Mutating an antibody Fv against a DUF2690 domain-containing protein

The target was a DUF2690 domain-containing protein from Carbonactinospora thermoautotrophica: MLAALTLPLTGSVLVSPAAQAGTTATCHAASCHGKDPNLTGCARDARTVKTAYADDLKIELRYSPTCQAAWGRISNGAVEDEVQIQRSDGASFPRTAITSGHDAYTPMVNDAGYTARACGWEYSWINSSACTGWY

The starting Fv, numbered sequentially along each chain, was: VH: QVQLVESGGGLVQPGGSLRLSCAASGFTVSSFAMSWVRQAPGKGLEWVSAISKSGRYIYYADSVKGRFTISRDNSKNTLYLQMNSLRAEDTAVYYCARHPDRRPGGPKTGVWGQGTLVTVSS VL: QSALTQPASVSGSPGQSITISCTGTSSNIGVGHFVSWYQQHPGKAPKLMIYGVSHRPSGVSNRFSGSKSGNTASLTISGLQAGDEADYYCSSFDFSLGSNVFGTGTKVEIK

Modelled complex:
Amino acid sequence: MLAALTLPLTGSVLVSPAAQAGTTATCHAASCHGKDPNLTGCARDARTVKTAYADDLKIELRYSPTCQAAWGRISNGAVEDEVQIQRSDGASFPRTAITSGHDAYTPMVNDAGYTARACGWEYSWINSSACTGWY
Amino acid sequence: QVQLVESGGGLVQPGGSLRLSCAASGFTVSSFAMSWVRQAPGKGLEWVSAISKSGRYIYYADSVKGRFTISRDNSKNTLYLQMNSLRAEDTAVYYCARHPDRRPGGPKTGVWGQGTLVTVSS
Amino acid sequence: QSALTQPASVSGSPGQSITISCTGTSSNIGVGHFVSWYQQHPGKAPKLMIYGVSHRPSGVSNRFSGSKSGNTASLTISGLQAGDEADYYCSSFDFSLGSNVFGTGTKVEIK
């Protein structure tokens, strides 16, 4: 058995920040606000907590327990389809558009002490839109 | 080969009704956004109605809302436009159209029928 | 239904390039990438020439190109040929209406 030295170092595990046990996340709650969930490592433990559909556009509310942060993701879309993360107190960011391929995701909101939802817009030939429930 | 064929047009008095049909072949009508577009004689094009792939989202032009109903019958692979309370200004050639799929790998062709003439006249 | 504004006609000589403008608003052309162009010969159904501002469907000549800047979309036809003489309509999704709108149409004449 090769020791988990194949793992490590987070600090030792995979990356230098040791702030969050068993993850490479570089932010938590407020320090995640407005940041990219992949670049911060928050996406690694994320789960989809709510789903909605605008026609064929899949809209997911993603949540990282380690980061206590949420963001929106859309898939099965086309260029110009959009997604937006919205927080219960009105915080949000401009809509994120698909610029290539068929997927996009938003910046994170600090979700510690808040609820959030994701909204999506499918711009085929009819305005189709939906929001997830709040989480 | 992909084809759309409209039928059901004709001469009708004001206040009358017609149902237009658009028979699709070479593809499944419920897999695409579909539209009805009309063109009055000597005039430009006007979007009349559209239905999304899921059927959940439907558009009507303000001039036809409450009088026209778009629908489709997947077992017959056919799009319909039920036109009630017809007016002289509804006189036009009516086209059905299949819109391209904007997603990667989907068909990038728009497909239109040849049109069917509706004349609303006393 | 609101219309996008196009010139009534544009003319050019065989082999030349012409450009057809299509002017809308910030609720349609200005905000989105859902601009289409249709060619219609007399007595025929429209044919899709450009979608998504600049994409050509299969079977459409690369002599046709689309672009936009601000609230104005453009269709350029290079190497004009007699078969290009037709009516041309732009269309855009209008986010305030929640649907597409057509332009007023442009007749292309080959002199």
């Amino acid at each position: 058995m090769l020791a988990a030295l194949t793992l490590p170092l987070t600090g030792s595990v995979l990356v230098s920040p040791a702030a969050q046990a068993g993850t490479t996340a570089t932010c938590h709650a407020a320090s995640c606000h407005g940041k990219d969930p992949n670049l911060t490592g928050c996406a690694r433990d994320a789960r989809t907590v709510k789903t909605a559909y605008a026609d064929d556009l899949k809209i997911e509310l993603r949540y990282s327990p380690t980061c206590q942060a949420a963001w929106g993701r859309i898939s099965n879309g086309a260029v110009e389809d959009e997604v937006q993360i919205q927080r219960s107190d009105g915080a949000s960011f401009p809509r994120t558009a698909i610029t290539s391929g068929h997927d996009a995701y938003t910046p994170m909101v600090n979700d510690a002490g808040y609820t959030a939802r994701a909204c999506g817009w499918e711009y085929s030939w009819i305005n189709s839109s939906a929001c997830t429930g709040w989480y | 080969q992909v084809q759309l064929v409209e039928s059901g047009g004709g001469l009708v008095q004001p206040g009358g009704s017609l149902r237009l049909s658009c028979a699709a072949s070479g593809f499944t009508v419920s897999s695409f956004a579909m539209s009805w577009v009309r063109q009055a004689p000597g005039k430009g094009l006007e979007w009349v109605s559209a239905i999304s792939k899921s059927g959940r989202y439907i558009y009507y032009a303000d001039s036809v809302k409450g009088r026209f109903t778009i629908s489709r019958d997947n077992s017959k692979n056919t799009l319909y436009l039920q036109m009630n309370s017809l007016r002289a200004e509804d006189t036009a050639v009516y086209y059905c159209a299949r819109h391209p799929d904007r997603r990667p790998g989907g068909p990038k062709t728009g497909v239109w029928g040849q049109g069917t003439l509706v004349t609303v006249s006393s | 239904q609101s219309a996008l504004t196009q010139p009534a006609s544009v003319s050019g000589s065989p082999g030349q390039s012409i450009t057809i403008s299509c002017t809308g608003t910030s609720s349609n052309i200005g905000v989105g990438h859902f601009v289409s162009w249709y060619q219609q010969h007399p007595g025929k159904a429209p044919k899709l020439m450009i979608y998504g501002v600049s994409h050509r469907p299969s079977g459409v000549s690369n002599r046709f190109s689309g672009s936009k800047s601000g609230n104005t979309a453009s269709l350029t036809i290079s190497g004009l040929q007699a078969g290009d003489e037709a009516d041309y309509y732009c269309s855009s999704f209008d986010f305030s209406l929640g649907s597409n709108v057509f332009g007023t149409g442009t007749k292309v004449e080959i002199k």

All structures and mutation effects described here were computed, and none was measured in an experiment.

1. The first design combined VH A33E, VH Y57F and VL N100G, and predicted affinity rose. VH Ala33 had made no lasting contact, whereas the longer glutamate hydrogen-bonded to target Ser124 and the backbone of Trp125 and Ile126. Those bonds plausibly outweighed its proximity to the negative target Asp55. VH Phe57 still lay against target Ala54, Asp55 and Ser128 but gave up a bond to the Ser129 backbone, and VL Gly100 lost one to target Trp125. This became the working design.

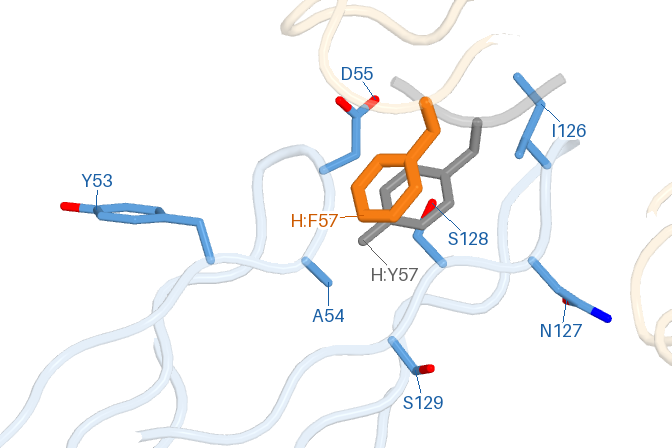
VH Y57F beside target Ala54, Asp55, Ser128 and Ser129, with the old side chain gray, the new one orange and target residues blue. Only one of the repeated predictions is pictured each time, with dashes for its possible hydrogen bonds; the text follows the consensus of the predictions, so the two can differ.

2. With VH K53R, S54W and R102F plus VL S91N, the Fv was predicted to bind far more weakly. It could not be placed reliably on the target, so its new contacts were unknown. VH Lys53 and Arg102 had formed salt bridges with target acids, and VH Ser54 had hydrogen-bonded to target Asp55. Exchanging two of these polar residues for bulky aromatics may have spoiled the fit.

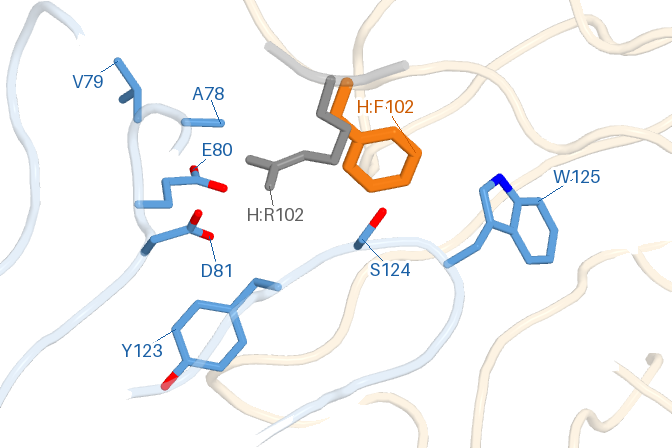
VH R102F, laid onto the earlier design's pose, near target Glu80, Asp81 and Tyr123.

3. VH R56W, H99E and R102L sharply reduced predicted binding. VH Arg56 had bonded to the backbone of target Ala54 and Asp55, and VH Arg102 had paired with target Glu80 and Asp81. Neither hydrophobic replacement held a contact, a likely source of the loss. VH Glu99 rested against target Trp125 as histidine had.

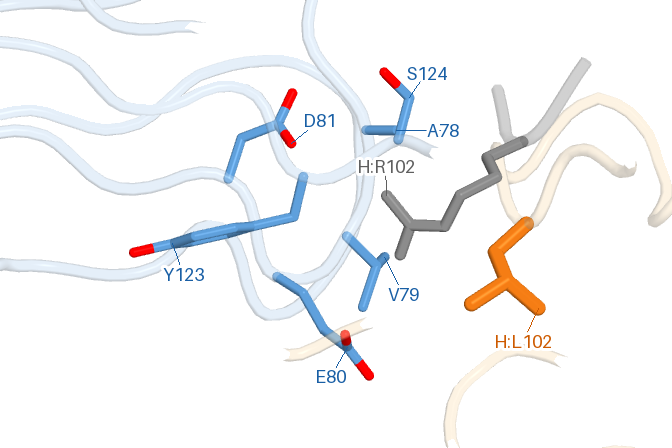
VH R102L with target Ala78, Glu80, Asp81 and Tyr123.

4. The combination of VH S54D, VH F57R and VL F34W was predicted to be deleterious. VH Asp54 replaced hydrogen bonds to target Asp55 with a probably repulsive like charge, and VH Arg57 kept only target Ser128 of the phenylalanine's three partners. VL Trp34 contacted target Ser124 and Trp125 instead of Tyr123 and Ser124.

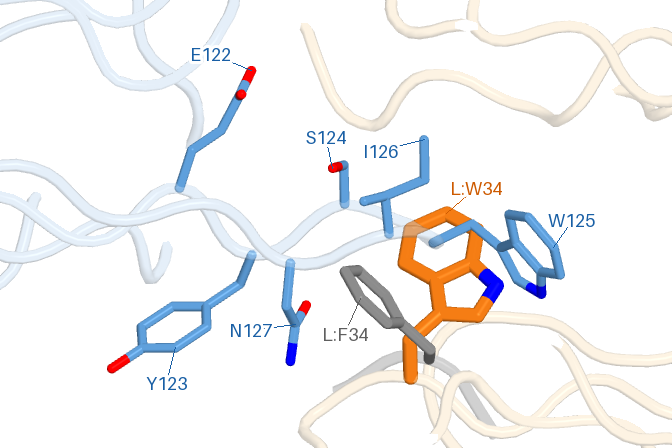
VL F34W beside target Tyr123, Ser124 and Trp125.

5. After VH S52A, K53R and R102Y, predicted binding was essentially unchanged. The pose shifted, and VH Tyr102 lay along target Tyr123, Ser124 and Trp125, perhaps making up for the arginine's lost salt bridges. VH Ala52 lost the serine's hydrogen bond to target Asp55, while VH Arg53 kept a salt bridge to target Glu122 but not Asp56. Design 1 remained the working design.

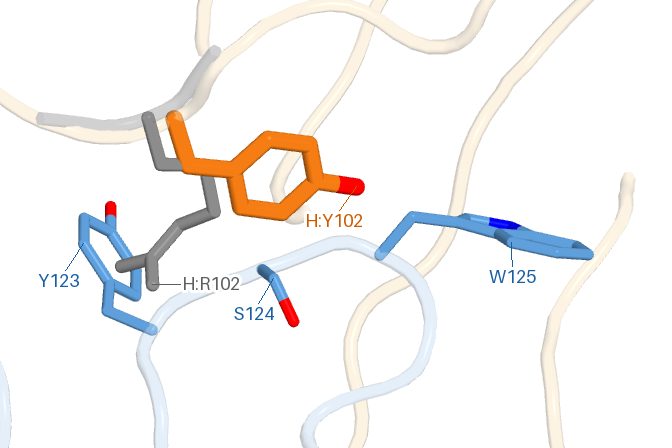
VH R102Y with target Tyr123, Ser124 and Trp125, the old binder laid onto the new pose.

6. A design carrying VL H33Y, P57L and F95I was predicted to bind more tightly. VL His33 had only grazed target Glu80, whereas the larger tyrosine packed against it. VL Ile95 lost the phenylalanine's contact with target Asn127, and VL position 57 had no stable contact before or after. Elsewhere, VH Pro100 settled against target Trp125. The added packing may have helped, though no mutation was tested alone. All three were carried forward.

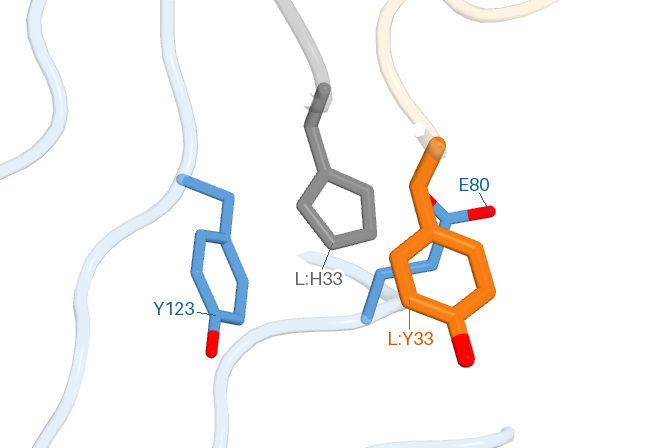
VL H33Y near target Glu80 and Tyr123.

7. Next came VH I51W with VL Y33W and F34Y, and predicted affinity fell. VL Trp33 added contact with target Val79 and a hydrogen bond to Glu80. However, VL Tyr34 only brushed target Trp125, where phenylalanine had packed against both Ser124 and Trp125, which may have cost more. VH position 51 stayed at the fringe of target Ile126.

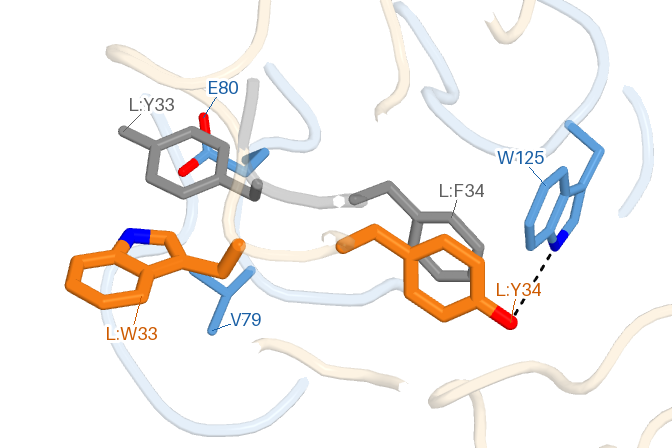
VL F34Y and Y33W with target Val79, Glu80 and Trp125, the old binder laid onto the new pose.

8. VH I51L with VL F34W and S36R reduced predicted binding. The contacts did not readily explain this: VL Trp34 reached more target residues than phenylalanine had, and VL Arg36 gained a salt bridge to target Glu80. One possible cost was that VL position 36 and VH Pro100 both stopped packing against target Trp125. VH Leu51 remained peripheral.

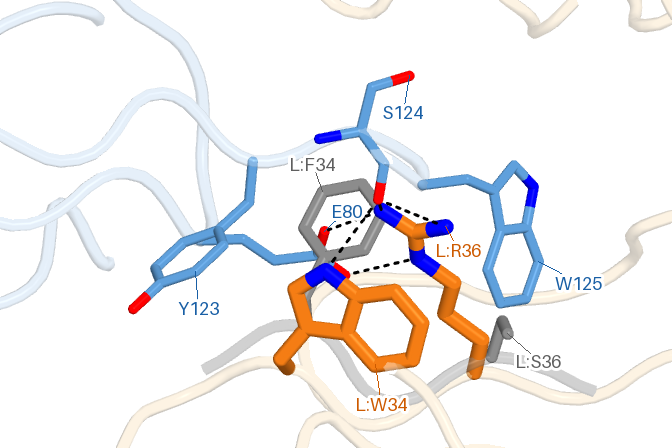
VL F34W and S36R with target Glu80, Tyr123, Ser124 and Trp125, the old binder laid onto the new pose.

9. Together, VH E33T, VH F57Y and VL S99G were predicted to be strongly deleterious. The shorter VH Thr33 bonded to the target Ser124 backbone and touched Ile126, but lost the glutamate's packing against Trp125. VH Tyr57 regained the bond to target Ser129 while leaving Ala54. Either loss could have mattered, and VL Gly99 added only a glancing contact with target Trp125.

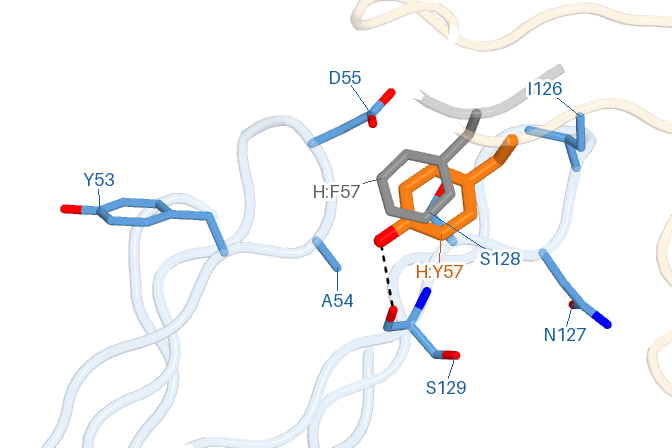
VH F57Y among target Ala54, Asp55, Ser128 and Ser129.

10. When VH D101S was joined by VL N28D, F93S and S96R, predicted binding improved. VH Asp101 had sat close to target Asp56, so a neutral serine plausibly relieved repulsion, although its share of the gain could not be isolated. VL Ser93 retained little of the phenylalanine's contact with target Asn127, and VL positions 28 and 96 had no lasting contacts in either form. This replaced design 6 as the working design.

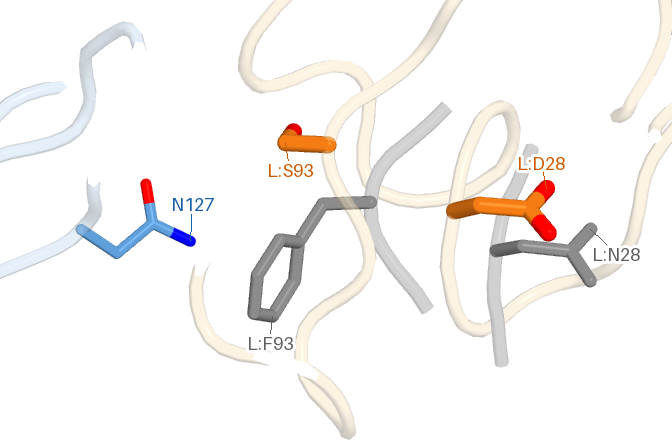
VL F93S and N28D, shown with target Asn127.

11. VH E33H, VH H99W and VL F34V made predicted affinity fall steeply. No dependable model of the complex emerged. All three original side chains had lain against target Trp125, and VH Glu33 had also hydrogen-bonded to that loop, so the mutations probably disrupted the pocket around the target's tryptophan.

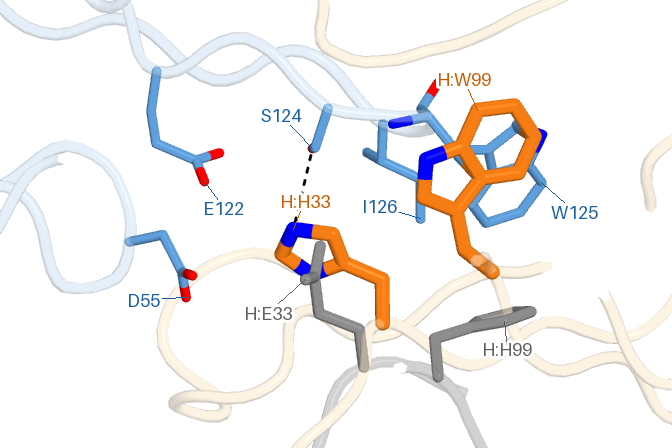
VH E33H and H99W with target Ser124, Trp125 and Ile126.

12. The design with VH E33L, S52G, R56P and F57V was predicted to bind much more weakly. Its position on the target was also uncertain. VH Glu33, Ser52 and Arg56 had all made hydrogen bonds to the target that leucine, glycine and proline have no polar side chain to supply, and valine offered less packing surface than VH Phe57. Several losses may have added up.

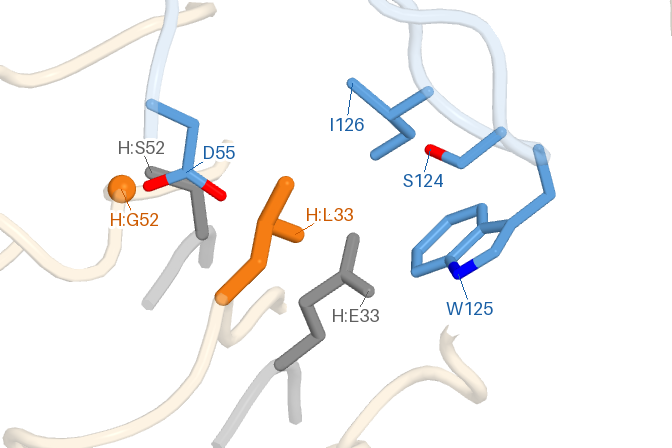
VH E33L and S52G with target Asp55, Ser124, Trp125 and Ile126.

13. With VH G55F, VH F57Y and VL S36H, predicted binding was greatly reduced. VH Tyr57 bonded to the target Ser129 backbone but lost Ala54 and Asp55, and VH Phe55 lacked even the glycine's faint contact with target Asp55. VL His36 still met target Trp125, although VL Phe34 no longer did. Looser packing on both target loops was a plausible cause.

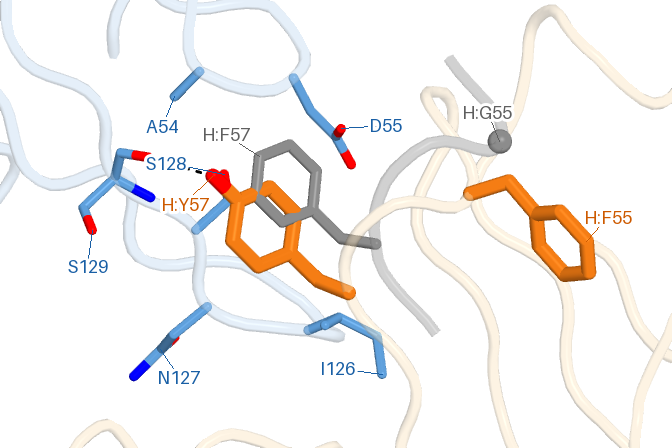
VH F57Y and G55F near target Ala54, Asp55, Ser128 and Ser129.

14. Combining VH F57Y and P100K with VL G32S brought a large fall in predicted affinity. VH Pro100 had packed against target Trp125 and bonded to it through the backbone, and lysine did neither. VH Tyr57 again traded target Ala54 for Ser129, while VL Ser32 lost a marginal contact with target Glu80. New contacts elsewhere, including a bond from VH His99 to target Trp125, apparently did not compensate.

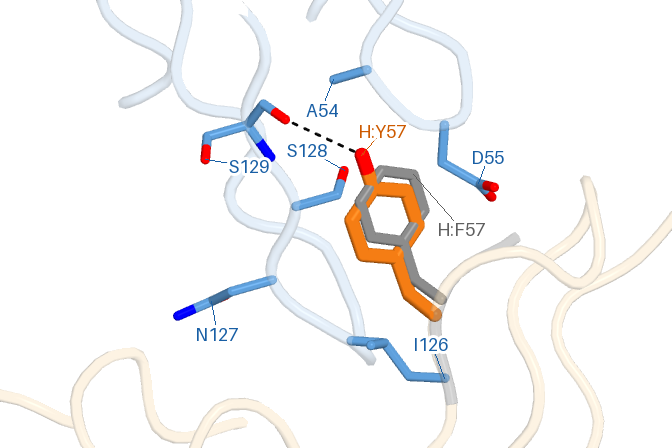
VH F57Y alongside target Ala54, Asp55, Ser128 and Ser129.

15. VH R56G and F57L with VL S93H were predicted to be highly deleterious. VH Gly56 lost the arginine's bonds to the backbone of target Tyr53 and Ala54, VH Leu57 touched only target Ser128, and VH Ser52 let go of target Asp55. Releasing this stretch probably outweighed the new packing of VL His93 against target Ser124 and Trp125.

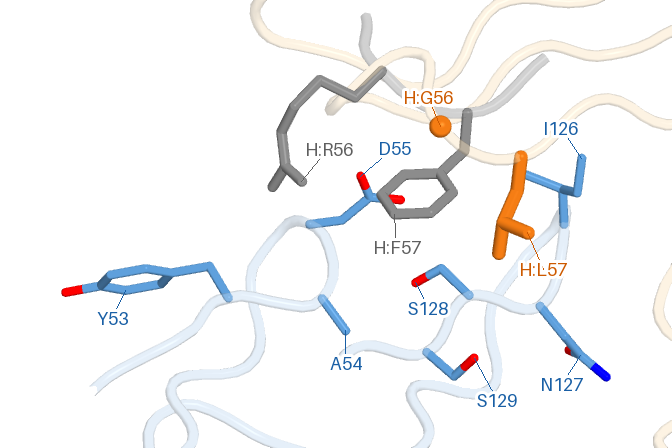
VH F57L and R56G with target Tyr53, Ala54, Asp55 and Ser128.

Design 10 was the best overall and was predicted to bind far more tightly than the starting Fv. It carried VH A33E, Y57F and D101S with VL N28D, H33Y, P57L, F93S, F95I, S96R and N100G.

Its sequence was: VH: QVQLVESGGGLVQPGGSLRLSCAASGFTVSSFEMSWVRQAPGKGLEWVSAISKSGRFIYYADSVKGRFTISRDNSKNTLYLQMNSLRAEDTAVYYCARHPSRRPGGPKTGVWGQGTLVTVSS VL: QSALTQPASVSGSPGQSITISCTGTSSDIGVGYFVSWYQQHPGKAPKLMIYGVSHRLSGVSNRFSGSKSGNTASLTISGLQAGDEADYYCSSSDIRLGSGVFGTGTKVEIK

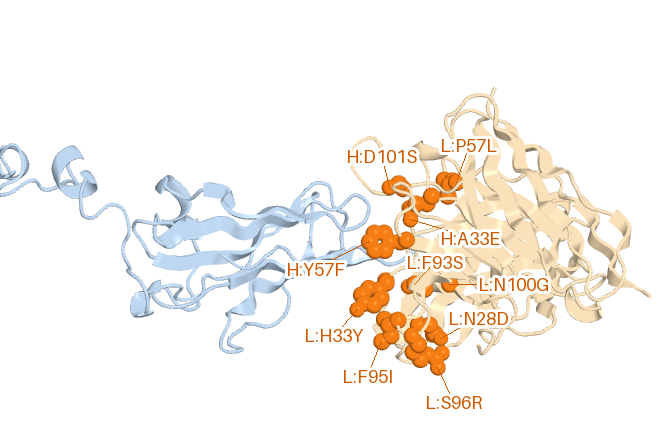
The final complex, with the target pale blue, the binder pale orange and side chains that differ from the start as orange spheres.

Because mutations always came in groups, the preferences at single positions are inferences. The predictions favored a binder that enclosed target Trp125, using VH Trp47, His99 and Pro100 with VL Phe34, Ser36, Leu48 and Tyr51, while a glutamate at VH 33 hydrogen-bonded to the same loop. Around target Ala54 and Asp55, they favored small hydrogen-bonding serines at VH 52 and 54, arginine at VH 56 and phenylalanine at VH 57. Basic residues at VH 53 and 103 matched the target's Asp56, Asp81 and Glu122. Arginine suited VH 102, although one shifted pose tolerated tyrosine there along with alanine at VH 52.

The predictions argued against acids at VH 54 or 101, next to the target's aspartates, and against giving up packing on target Trp125 for extra bonds to Glu80. Every design that replaced VH Glu33, Arg56 or Phe57, or VL Phe34, was predicted to bind more weakly, even when the replacement was as similar as tyrosine for phenylalanine.